Substitutions in an antibody Fv designed against a putative molybdopterin converting factor

Target, a putative molybdopterin converting factor from Heliobacteriaceae (possibly a single domain): MSDHQRDNVAPESITVFVKLFATFRVNRFSTGHMAVPLGATVREVLSALAIPEQEVAICMVNGHSKEIDHILSDGDTLSLFPPVGGG

Starting Fv: VH: QVQLVQSGAEVKKPGSSVKVSCKASGGNLRRIIFSWVRQAPGQGLEYLGWILHGYLLDKYNEKFKGRVTITADKSTSTAYMELSSLRSEDTAVYYCARGDLPDYGGGDYDIYWGQGTMVTVSS VL: DVVMTQSPLSLPVTLGQPASISCRSSQSLVNPYGITNLYWFQQRPGQSPRRLIYKVSNRASGVPDRFSGSGSGTDFTLKISRVEAEDVGVYYCMQIYGLQLTFGQGTKLEIK

In silico complex, binder last:
């Protein structure tokens, strides 16, 4: 992780590596680092990415299933999956 | 009326750094994507990188990785691009561009350009 | 990475005649929703780029109807039905993938 990127975020921030899958990638990204406030939950990441909570089928933090209100830690990997479409 | 206003022209010596600002106003300021693009005299448009308003995502053009740093200040809706270790070939007009992140599942992605900032690198 | 290739790079045109600019991408630009984020920009001398066409064929506000875009997949075209003096400038195709912008090389339109 680049020291230059971390030095430029707001005080009391953490960095989370975000992975988006399937249709969550459209008009977004597949992977990327996000700086979020200390104490931020998965919900804060979803809000920043304009992804409604009800669209998330699976939320994984460091390979473990978590709820939307899970509090993130610096260096976490967050993976977000939409429902596997019946369509 | 969406506006992007960039900082003024800069004259720099080789080996130094330059930091260009880009302030957004108007429209919905909630989820702004700032993109940076440059254009050397007589040349085409060259992408540098982007940042999601106040949320740092390190998506830079690999050509510039290590020399370019893009940051943003959410409270002032202002993005910054810093280019270090300047060379004469970095002489260019530097543009910021603004897009608004659309809601999941829809929306057009629109792009608005700043007025450009001339950076001249000469000894 | 996606590569965008324009042709021609230089396009001298007689006033009142049609002009056509081609843009090809190294891979399909259609996203999973069936949308193609392919743009055309006009840059007049000394000015910032101006959006002409978005999503392949939609004219931006204030763009005359003599400008039209078409294409699909990897092949796209910008047409000007009758070139006017104010059309002088450089035209760029651009695509957005993962919020990263990728530009064609530009096509310089000049009046003969």
């Amino acid at each position: 992780m680049s020291d230059h990127q971390r030095d430029n975020v707001a005080p009391e921030s953490i960095t989370v590596f975000v992975k988006l899958f399937a249709t969550f990638r459209v008009n977004r990204f597949s992977t990327g680092h996000m700086a979020v406030p200390l104490g931020a939950t998965v919900r804060e990441v979803l809000s920043a990415l304009a992804i409604p909570e009800q669209e998330v089928a699976i939320c994984m933090v460091n390979g473990h299933s978590k709820e939307i209100d899970h509090i993130l830690s610096d260096g976490d990997t967050l993976s977000l999956f939409p429902p596997v479409g019946g369509g | 009326q969406v506006q992007l206003v960039q900082s003024g022209a800069e004259v720099k010596k080789p080996g130094s750094s330059v930091k260009v600002s880009c302030k957004a106003s108007g429209g919905n300021l909630r989820r702004i994507i700032f993109s940076w693009v440059r254009q050397a005299p007589g040349q085409g448009l060259e992408y540098l990188g982007w940042i999601l308003h106040g949320y740092l995502l390190d998506k830079y053009n690999e050509k510039f990785k290590g020399r370019v740093t893009i940051t943003a200040d959410k409270s002032t809706s202002t993005a910054y691009m810093e280019l270090s270790s300047l060379r004469s070939e970095d002489t260019a007009v530097y543009y910021c561009a603004r897009g608004d992140l659309p809601d999941y599942g829809g929306g057009d992605y629109d792009i608005y350009w700043g007025q450009g900032t001339m950076v001249t690198v000469s000894s | 990475d996606v590569v965008m290739t324009q042709s021609p790079l230089s396009l001298p045109v007689t006033l009142g005649q049609p002009a056509s600019i081609s843009c090809r991408s190294s891979q399909s630009l259609v996203n999973p929703y069936g949308i193609t984020n392919l743009y055309w920009f006009q840059q007049r001398p000394g000015q910032s780029p101006r959006r002409l066409i978005y999503k392949v064929s939609n004219r931006a506000s204030g763009v005359p109807d003599r400008f039209s875009g078409s294409g699909s997949g990897t092949d796209f075209t910008l047409k000007i039905s009758r070139v006017e003096a104010e059309d002088v400038g450089v035209y760029y195709c651009m695509q957005i993938y993962g919020l990263q912008l990728t530009f064609g090389q530009g096509t310089k339109l000049e009046i003969k």

The site centers on the target stretch from T23 to A35, which runs from a helix through a loop into a strand, and on a second stretch from E44 to E55. Binder residues are marked HC (heavy chain) or LC (light chain), unmarked residues belong to the target, and numbering is sequential along each chain. All structures and binding changes described here are computational predictions, not experimental observations.

In the starting design, CDR-H2 meets F29 and the strand, CDR-H1 lies against A48 and A50, and CDR-H3 reaches both stretches. The light chain covers T23 and V26 to R28. Each round is made from and compared with the reference, the best design up to that point.

Round 1 combines HC L56A with LC G98D, and computed binding goes up. In CDR-L3, the glycine only grazes R28 and F29, whereas the aspartate rests against F29 and hydrogen-bonds to the S30 backbone. In CDR-H2, the alanine gives up most of the leucine's contact with A35, and HC L57 loses H33. The new hydrogen bond plausibly helps, but the substitutions are not tested separately. Both enter the reference.

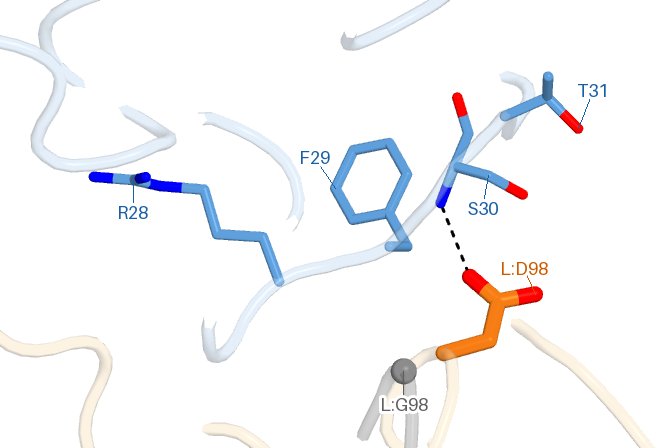
LC G98D near R28, F29 and S30, with the old side chain gray, the new one orange and target residues blue. Throughout, dashed lines are the polar contacts of just the one model drawn; some don't hold up in repeat predictions, and the text doesn't count them.

Round 2 makes HC Y55I, which is predicted to be harmful. Both side chains contact M34 and A48, but the backbone hydrogen bond to A35 disappears. Despite some contacts gained elsewhere, LC L99 also loses N27. A beta-branched residue may fit poorly alongside the target strand. The reference stays as it is.

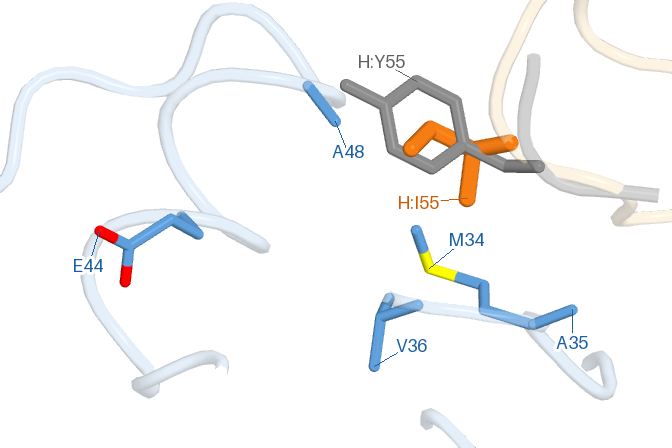
HC Y55I beside M34, A35 and A48.

Round 3 pairs HC Y55F with HC P102H, and predicted binding is much weaker. Phenylalanine preserves the tyrosine's contacts with M34, A35 and A48. In CDR-H3, histidine loses the proline's contact with N27, and the backbone hydrogen bond between LC L99 and R28 breaks. This suggests, without proving, that replacing the proline is the costlier change. Neither is kept.

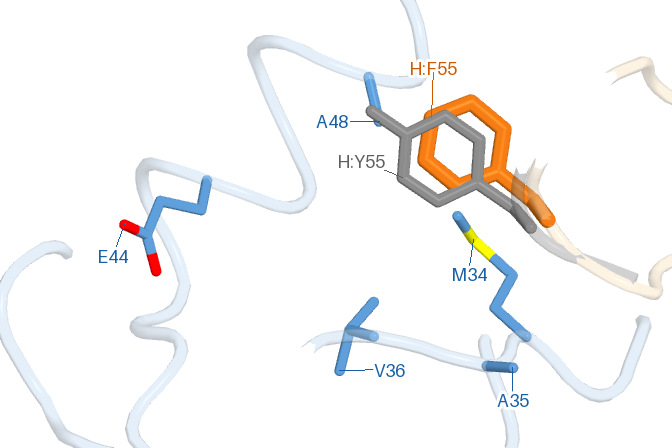
HC Y55F with M34, E44 and A48.

In round 4, LC N31D and LC L99Y are together computed to be highly unfavorable and are dropped. In the reference, the asparagine touches V26, while the leucine lies against N27 and R28 and forms a backbone hydrogen bond with R28. The variant cannot be placed reliably, so crowding of this loop by tyrosine is only a conjecture.

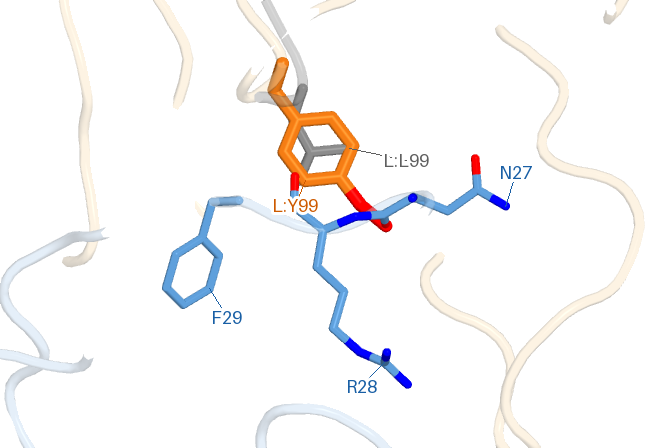
LC L99Y next to N27, R28 and F29.

Round 5 tests HC Y104S, and computed binding is about unchanged. Although this tyrosine makes extensive contacts in the starting model, in the reference it only skims R28, A50 and E55. Serine retains a faint contact with R28, so there appears to be little to lose in this loop arrangement. The reference keeps its tyrosine.

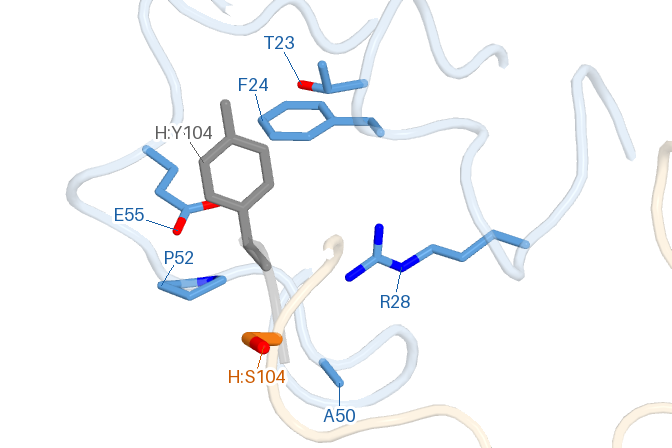
HC Y104S among R28, A50 and E55.

With HC R31M in round 6, computed binding goes down sharply. The CDR-H1 arginine contacts A50 and hydrogen-bonds to the backbone of S47 in a target helix. Methionine has neither the charge nor a side-chain donor, which may explain the loss, although its own placement is uncertain. The arginine stays.

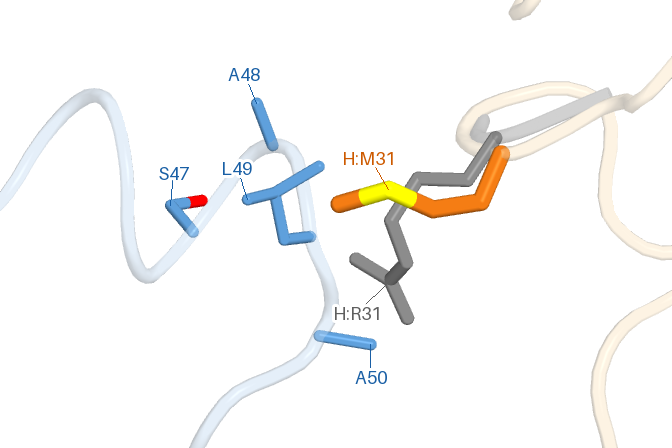
HC R31M, overlaid on the reference pose, with S47, A48 and A50.

Round 7 introduces HC L101E and LC D98L, a pair predicted to be very harmful. Glutamate gives up the hydrophobic contact with L49 and merely brushes V26 to R28. The new light-chain leucine touches R25 and F29 but lacks the hydrogen bond to S30, and HC R31 loses its bond to S47. Adding charge at a nonpolar contact and removing a polar partner could both contribute. Neither substitution is retained.

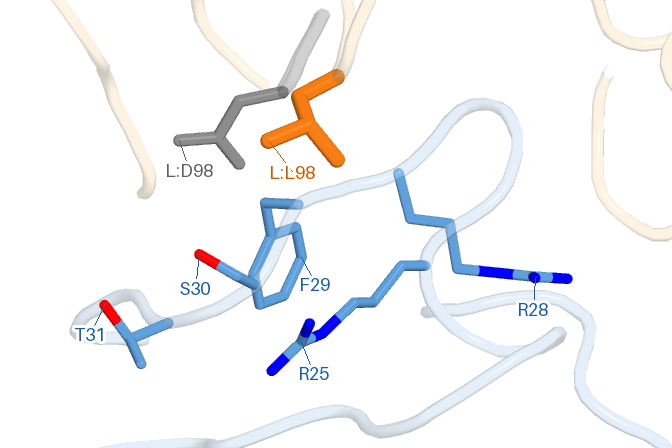
LC D98L near R25, F29 and S30.

Round 8 joins HC Y55F to LC L99H, and predicted binding is far weaker. The original residues hold the strand at M34 and A35 and the loop at N27 and R28, respectively. No dependable structure shows what replaces those contacts, so the loss cannot be assigned. The pair is set aside.

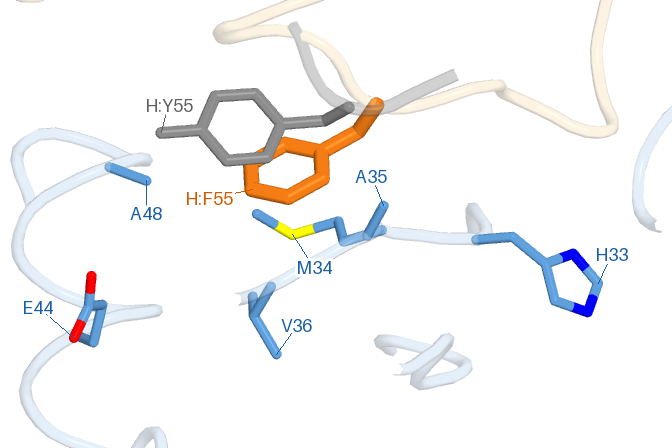
HC Y55F alongside M34, A35, E44 and A48.

HC P102Y and LC L99Q, in round 9, are computed to be strongly unfavorable. Tyrosine leans on A50 instead of the proline's partner, N27. Glutamine hydrogen-bonds to the backbone of N27 and R28 but lacks the leucine's close packing, and LC N37 loses its bond to N27. New polar contacts apparently do not make up for a looser fit around N27, and the reference is unchanged.

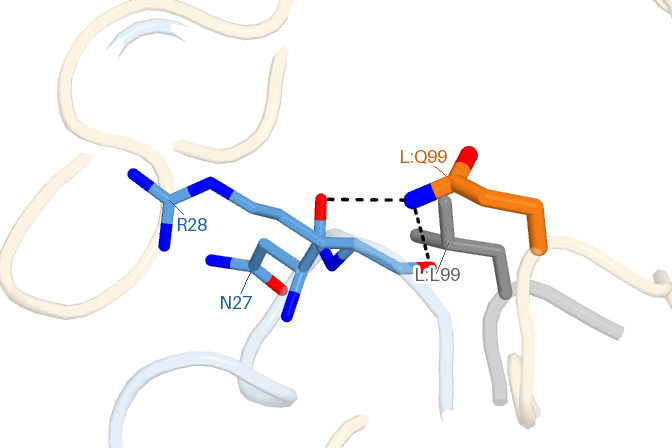
LC L99Q with N27 and R28.

Round 10 makes HC L57Y alone, and computed binding goes down steeply. The leucine nestles among F29, G32 and M34, where the target loop meets the strand. The variant has no trustworthy docked position, but a reasonable inference is that this nonpolar niche is too small for tyrosine. Leucine is retained.

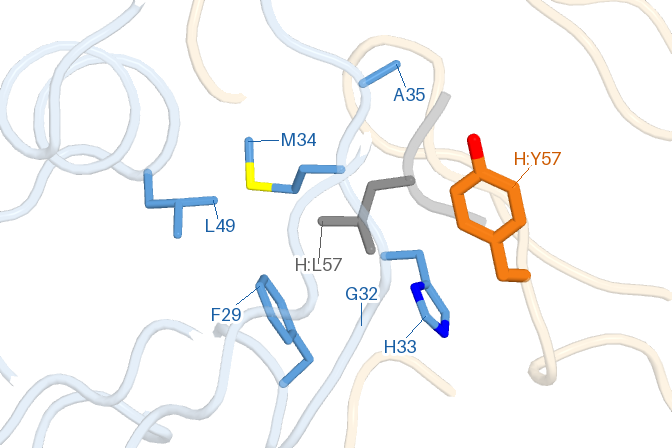
HC L57Y, overlaid on the reference pose, with F29, G32 and M34.

Round 11 combines HC L57Y with HC L101M and is predicted to be very harmful. The replaced leucines contact the F29 niche and L49, respectively, and the new contacts cannot be modelled with confidence. Because HC L57Y alone produces a large loss, the result says little about the methionine. Both are discarded.

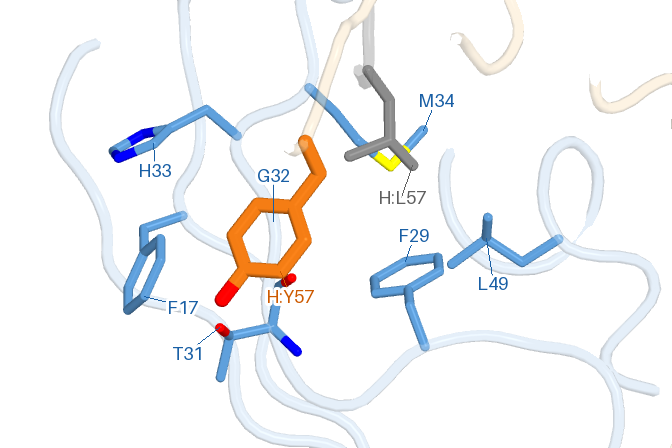
HC L57Y, overlaid on the reference pose, near F29, M34 and L49.

For HC Y55W with LC D98V in round 12, predicted binding is much weaker. Tryptophan adds bulk where tyrosine meets M34 and A48, and valine cannot reproduce the aspartate's side-chain hydrogen bond to S30. Either could matter, but the modelled complex is too uncertain to tell. The reference stands.

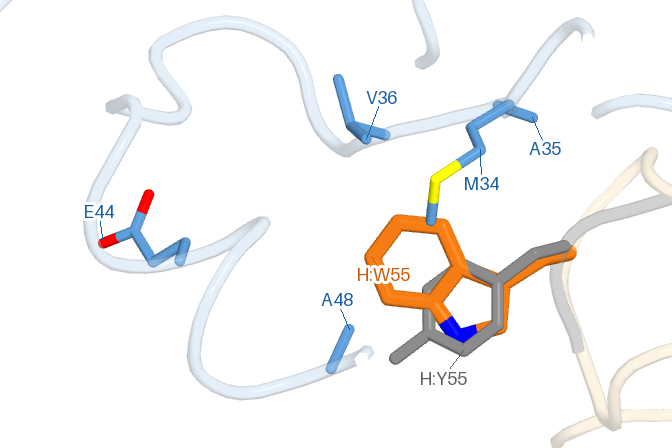
HC Y55W beside M34, V36 and A48.

Round 13 couples HC Y104W with the reversion LC D98G, and the combination is computed to be highly unfavorable. Tryptophan sits more firmly against P52 and E55 than the tyrosine does. Glycine, however, forfeits F29 and S30, and neighboring LC L99 loses its backbone bond to R28. This is consistent with a useful role for the aspartate, though it does not isolate one. Neither change is adopted.

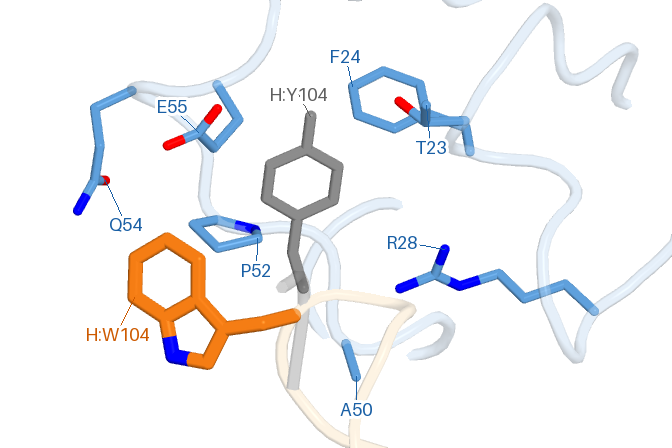
HC Y104W with F24, P52 and E55.

In round 14, HC P102D makes predicted binding far weaker and is not kept. The contact with N27 is lost, leaving only a glancing one with A50. Histidine and tyrosine here also lose N27 in their paired variants, which suggests that the proline ring both fits this spot and holds CDR-H3 in a suitable shape.

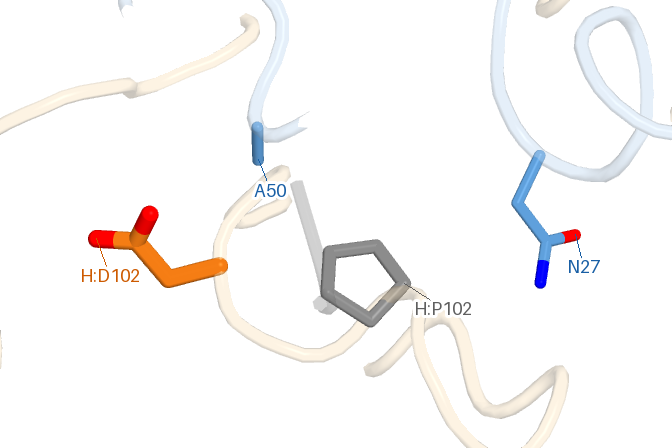
HC P102D near N27 and A50.

Round 15 brings together HC P102Q and LC Y33H, and computed binding goes down markedly. Glutamine trades the N27 contact for a backbone hydrogen bond to R28, while LC L99 loses both its N27 contact and its bond to R28. In CDR-L1, histidine keeps V26 but loses the tyrosine's packing and hydrogen bond with T23. Both sites may contribute, and the reference is retained.

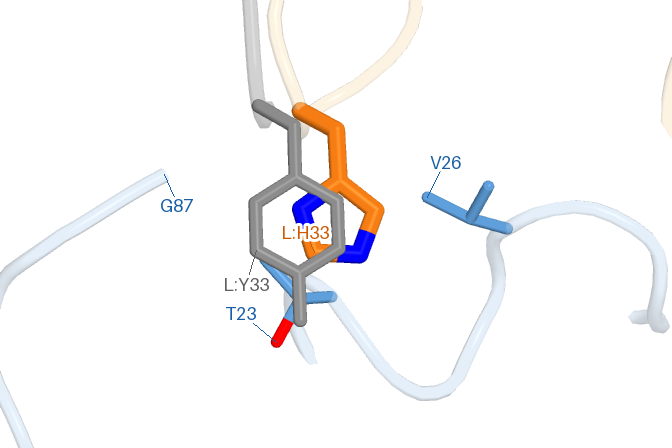
LC Y33H among T23, V26 and G87.

The round 16 pair, LC P32V and LC L99F, is predicted to be very harmful and is dropped. The proline lightly touches A22, T23 and V26, and the leucine lies against N27 and R28, but the variant's contacts are unresolved. Every replacement of LC L99 accompanies a large loss, suggesting a close fit for leucine, although each comes with a second substitution.

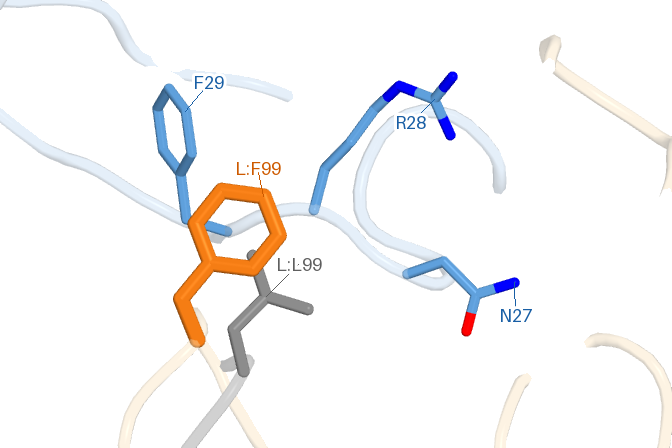
LC L99F beside N27, R28 and F29.

Round 17 makes HC D103P, which is predicted to be helpful. The position itself stays peripheral, with aspartate grazing A50 and proline grazing R28 and A50. Its neighbors gain, however: HC P102 forms a backbone hydrogen bond to R28, and HC Y104 settles against I51. A second proline may steady CDR-H3 in a shape that suits the target. This variant becomes the reference.

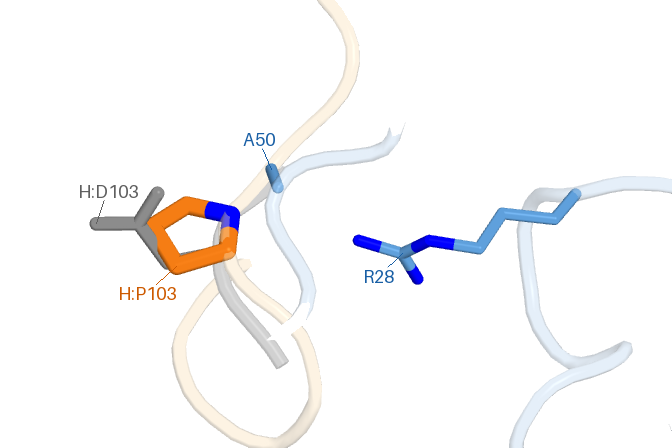
HC D103P with R28 and A50.

Round 18 adds HC L101I and HC G105R, and predicted binding is stronger. Isoleucine preserves the contacts that the leucine now makes with R28 and L49. Arginine reaches the G86 backbone with a hydrogen bond, where glycine has no consistent partner, and HC Y55 gains a bond to E44. The added reach is a plausible cause, but the two effects are not separated. Both are carried forward.

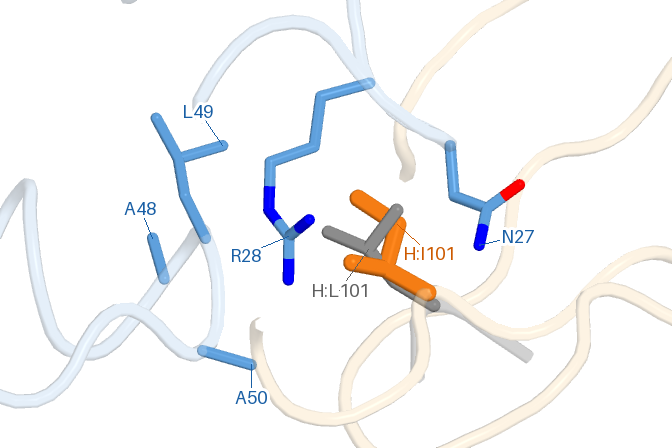
HC L101I near R28, A48 and L49.

The best design overall carries HC L56A, HC L101I, HC D103P, HC G105R and LC G98D. Its predicted binding is much stronger than that of the starting Fv, and its interface is modelled with confidence.

Final Fv: VH: QVQLVQSGAEVKKPGSSVKVSCKASGGNLRRIIFSWVRQAPGQGLEYLGWILHGYALDKYNEKFKGRVTITADKSTSTAYMELSSLRSEDTAVYYCARGDIPPYRGGDYDIYWGQGTMVTVSS VL: DVVMTQSPLSLPVTLGQPASISCRSSQSLVNPYGITNLYWFQQRPGQSPRRLIYKVSNRASGVPDRFSGSGSGTDFTLKISRVEAEDVGVYYCMQIYDLQLTFGQGTKLEIK

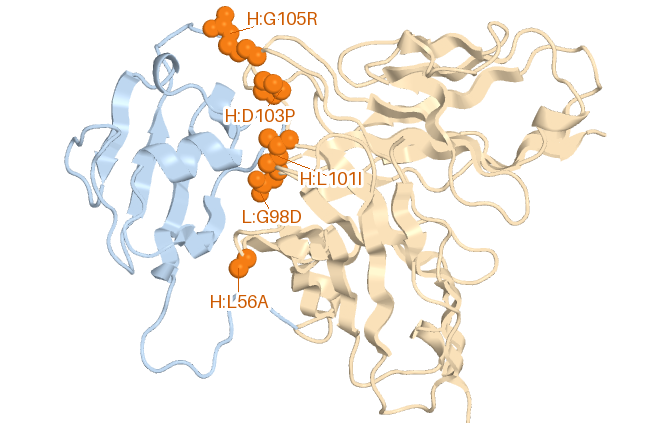
The final complex, with the target pale blue, the binder pale orange and side chains that differ from the start as orange spheres.

Against this target, the predictions favor a close fit around the V26 to S30 loop: proline at HC 102 and leucine at LC 99 against N27, a hydrogen bond from LC N37, and aspartate at LC 98 to engage S30. They favor aliphatic side chains at the nonpolar patches, with leucine at HC 57 joining HC W50 on F29, and leucine or isoleucine at HC 101 against L49. Tyrosines at HC 55 and LC 33 combine packing with hydrogen bonds, while arginines at HC 31 and HC 105 reach the target backbone. Proline is preferred at HC 103, probably for loop shape. HC Y104 makes broad contacts in the final model, although serine is tolerated there in an earlier reference.

The clearest things to avoid, on the evidence of single substitutions, are tyrosine at HC 57, methionine at HC 31, aspartate at HC 102 and, less severely, isoleucine at HC 55. More tentatively, the predictions for paired substitutions argue against a negative charge at HC 101 and against replacing LC D98 or LC L99.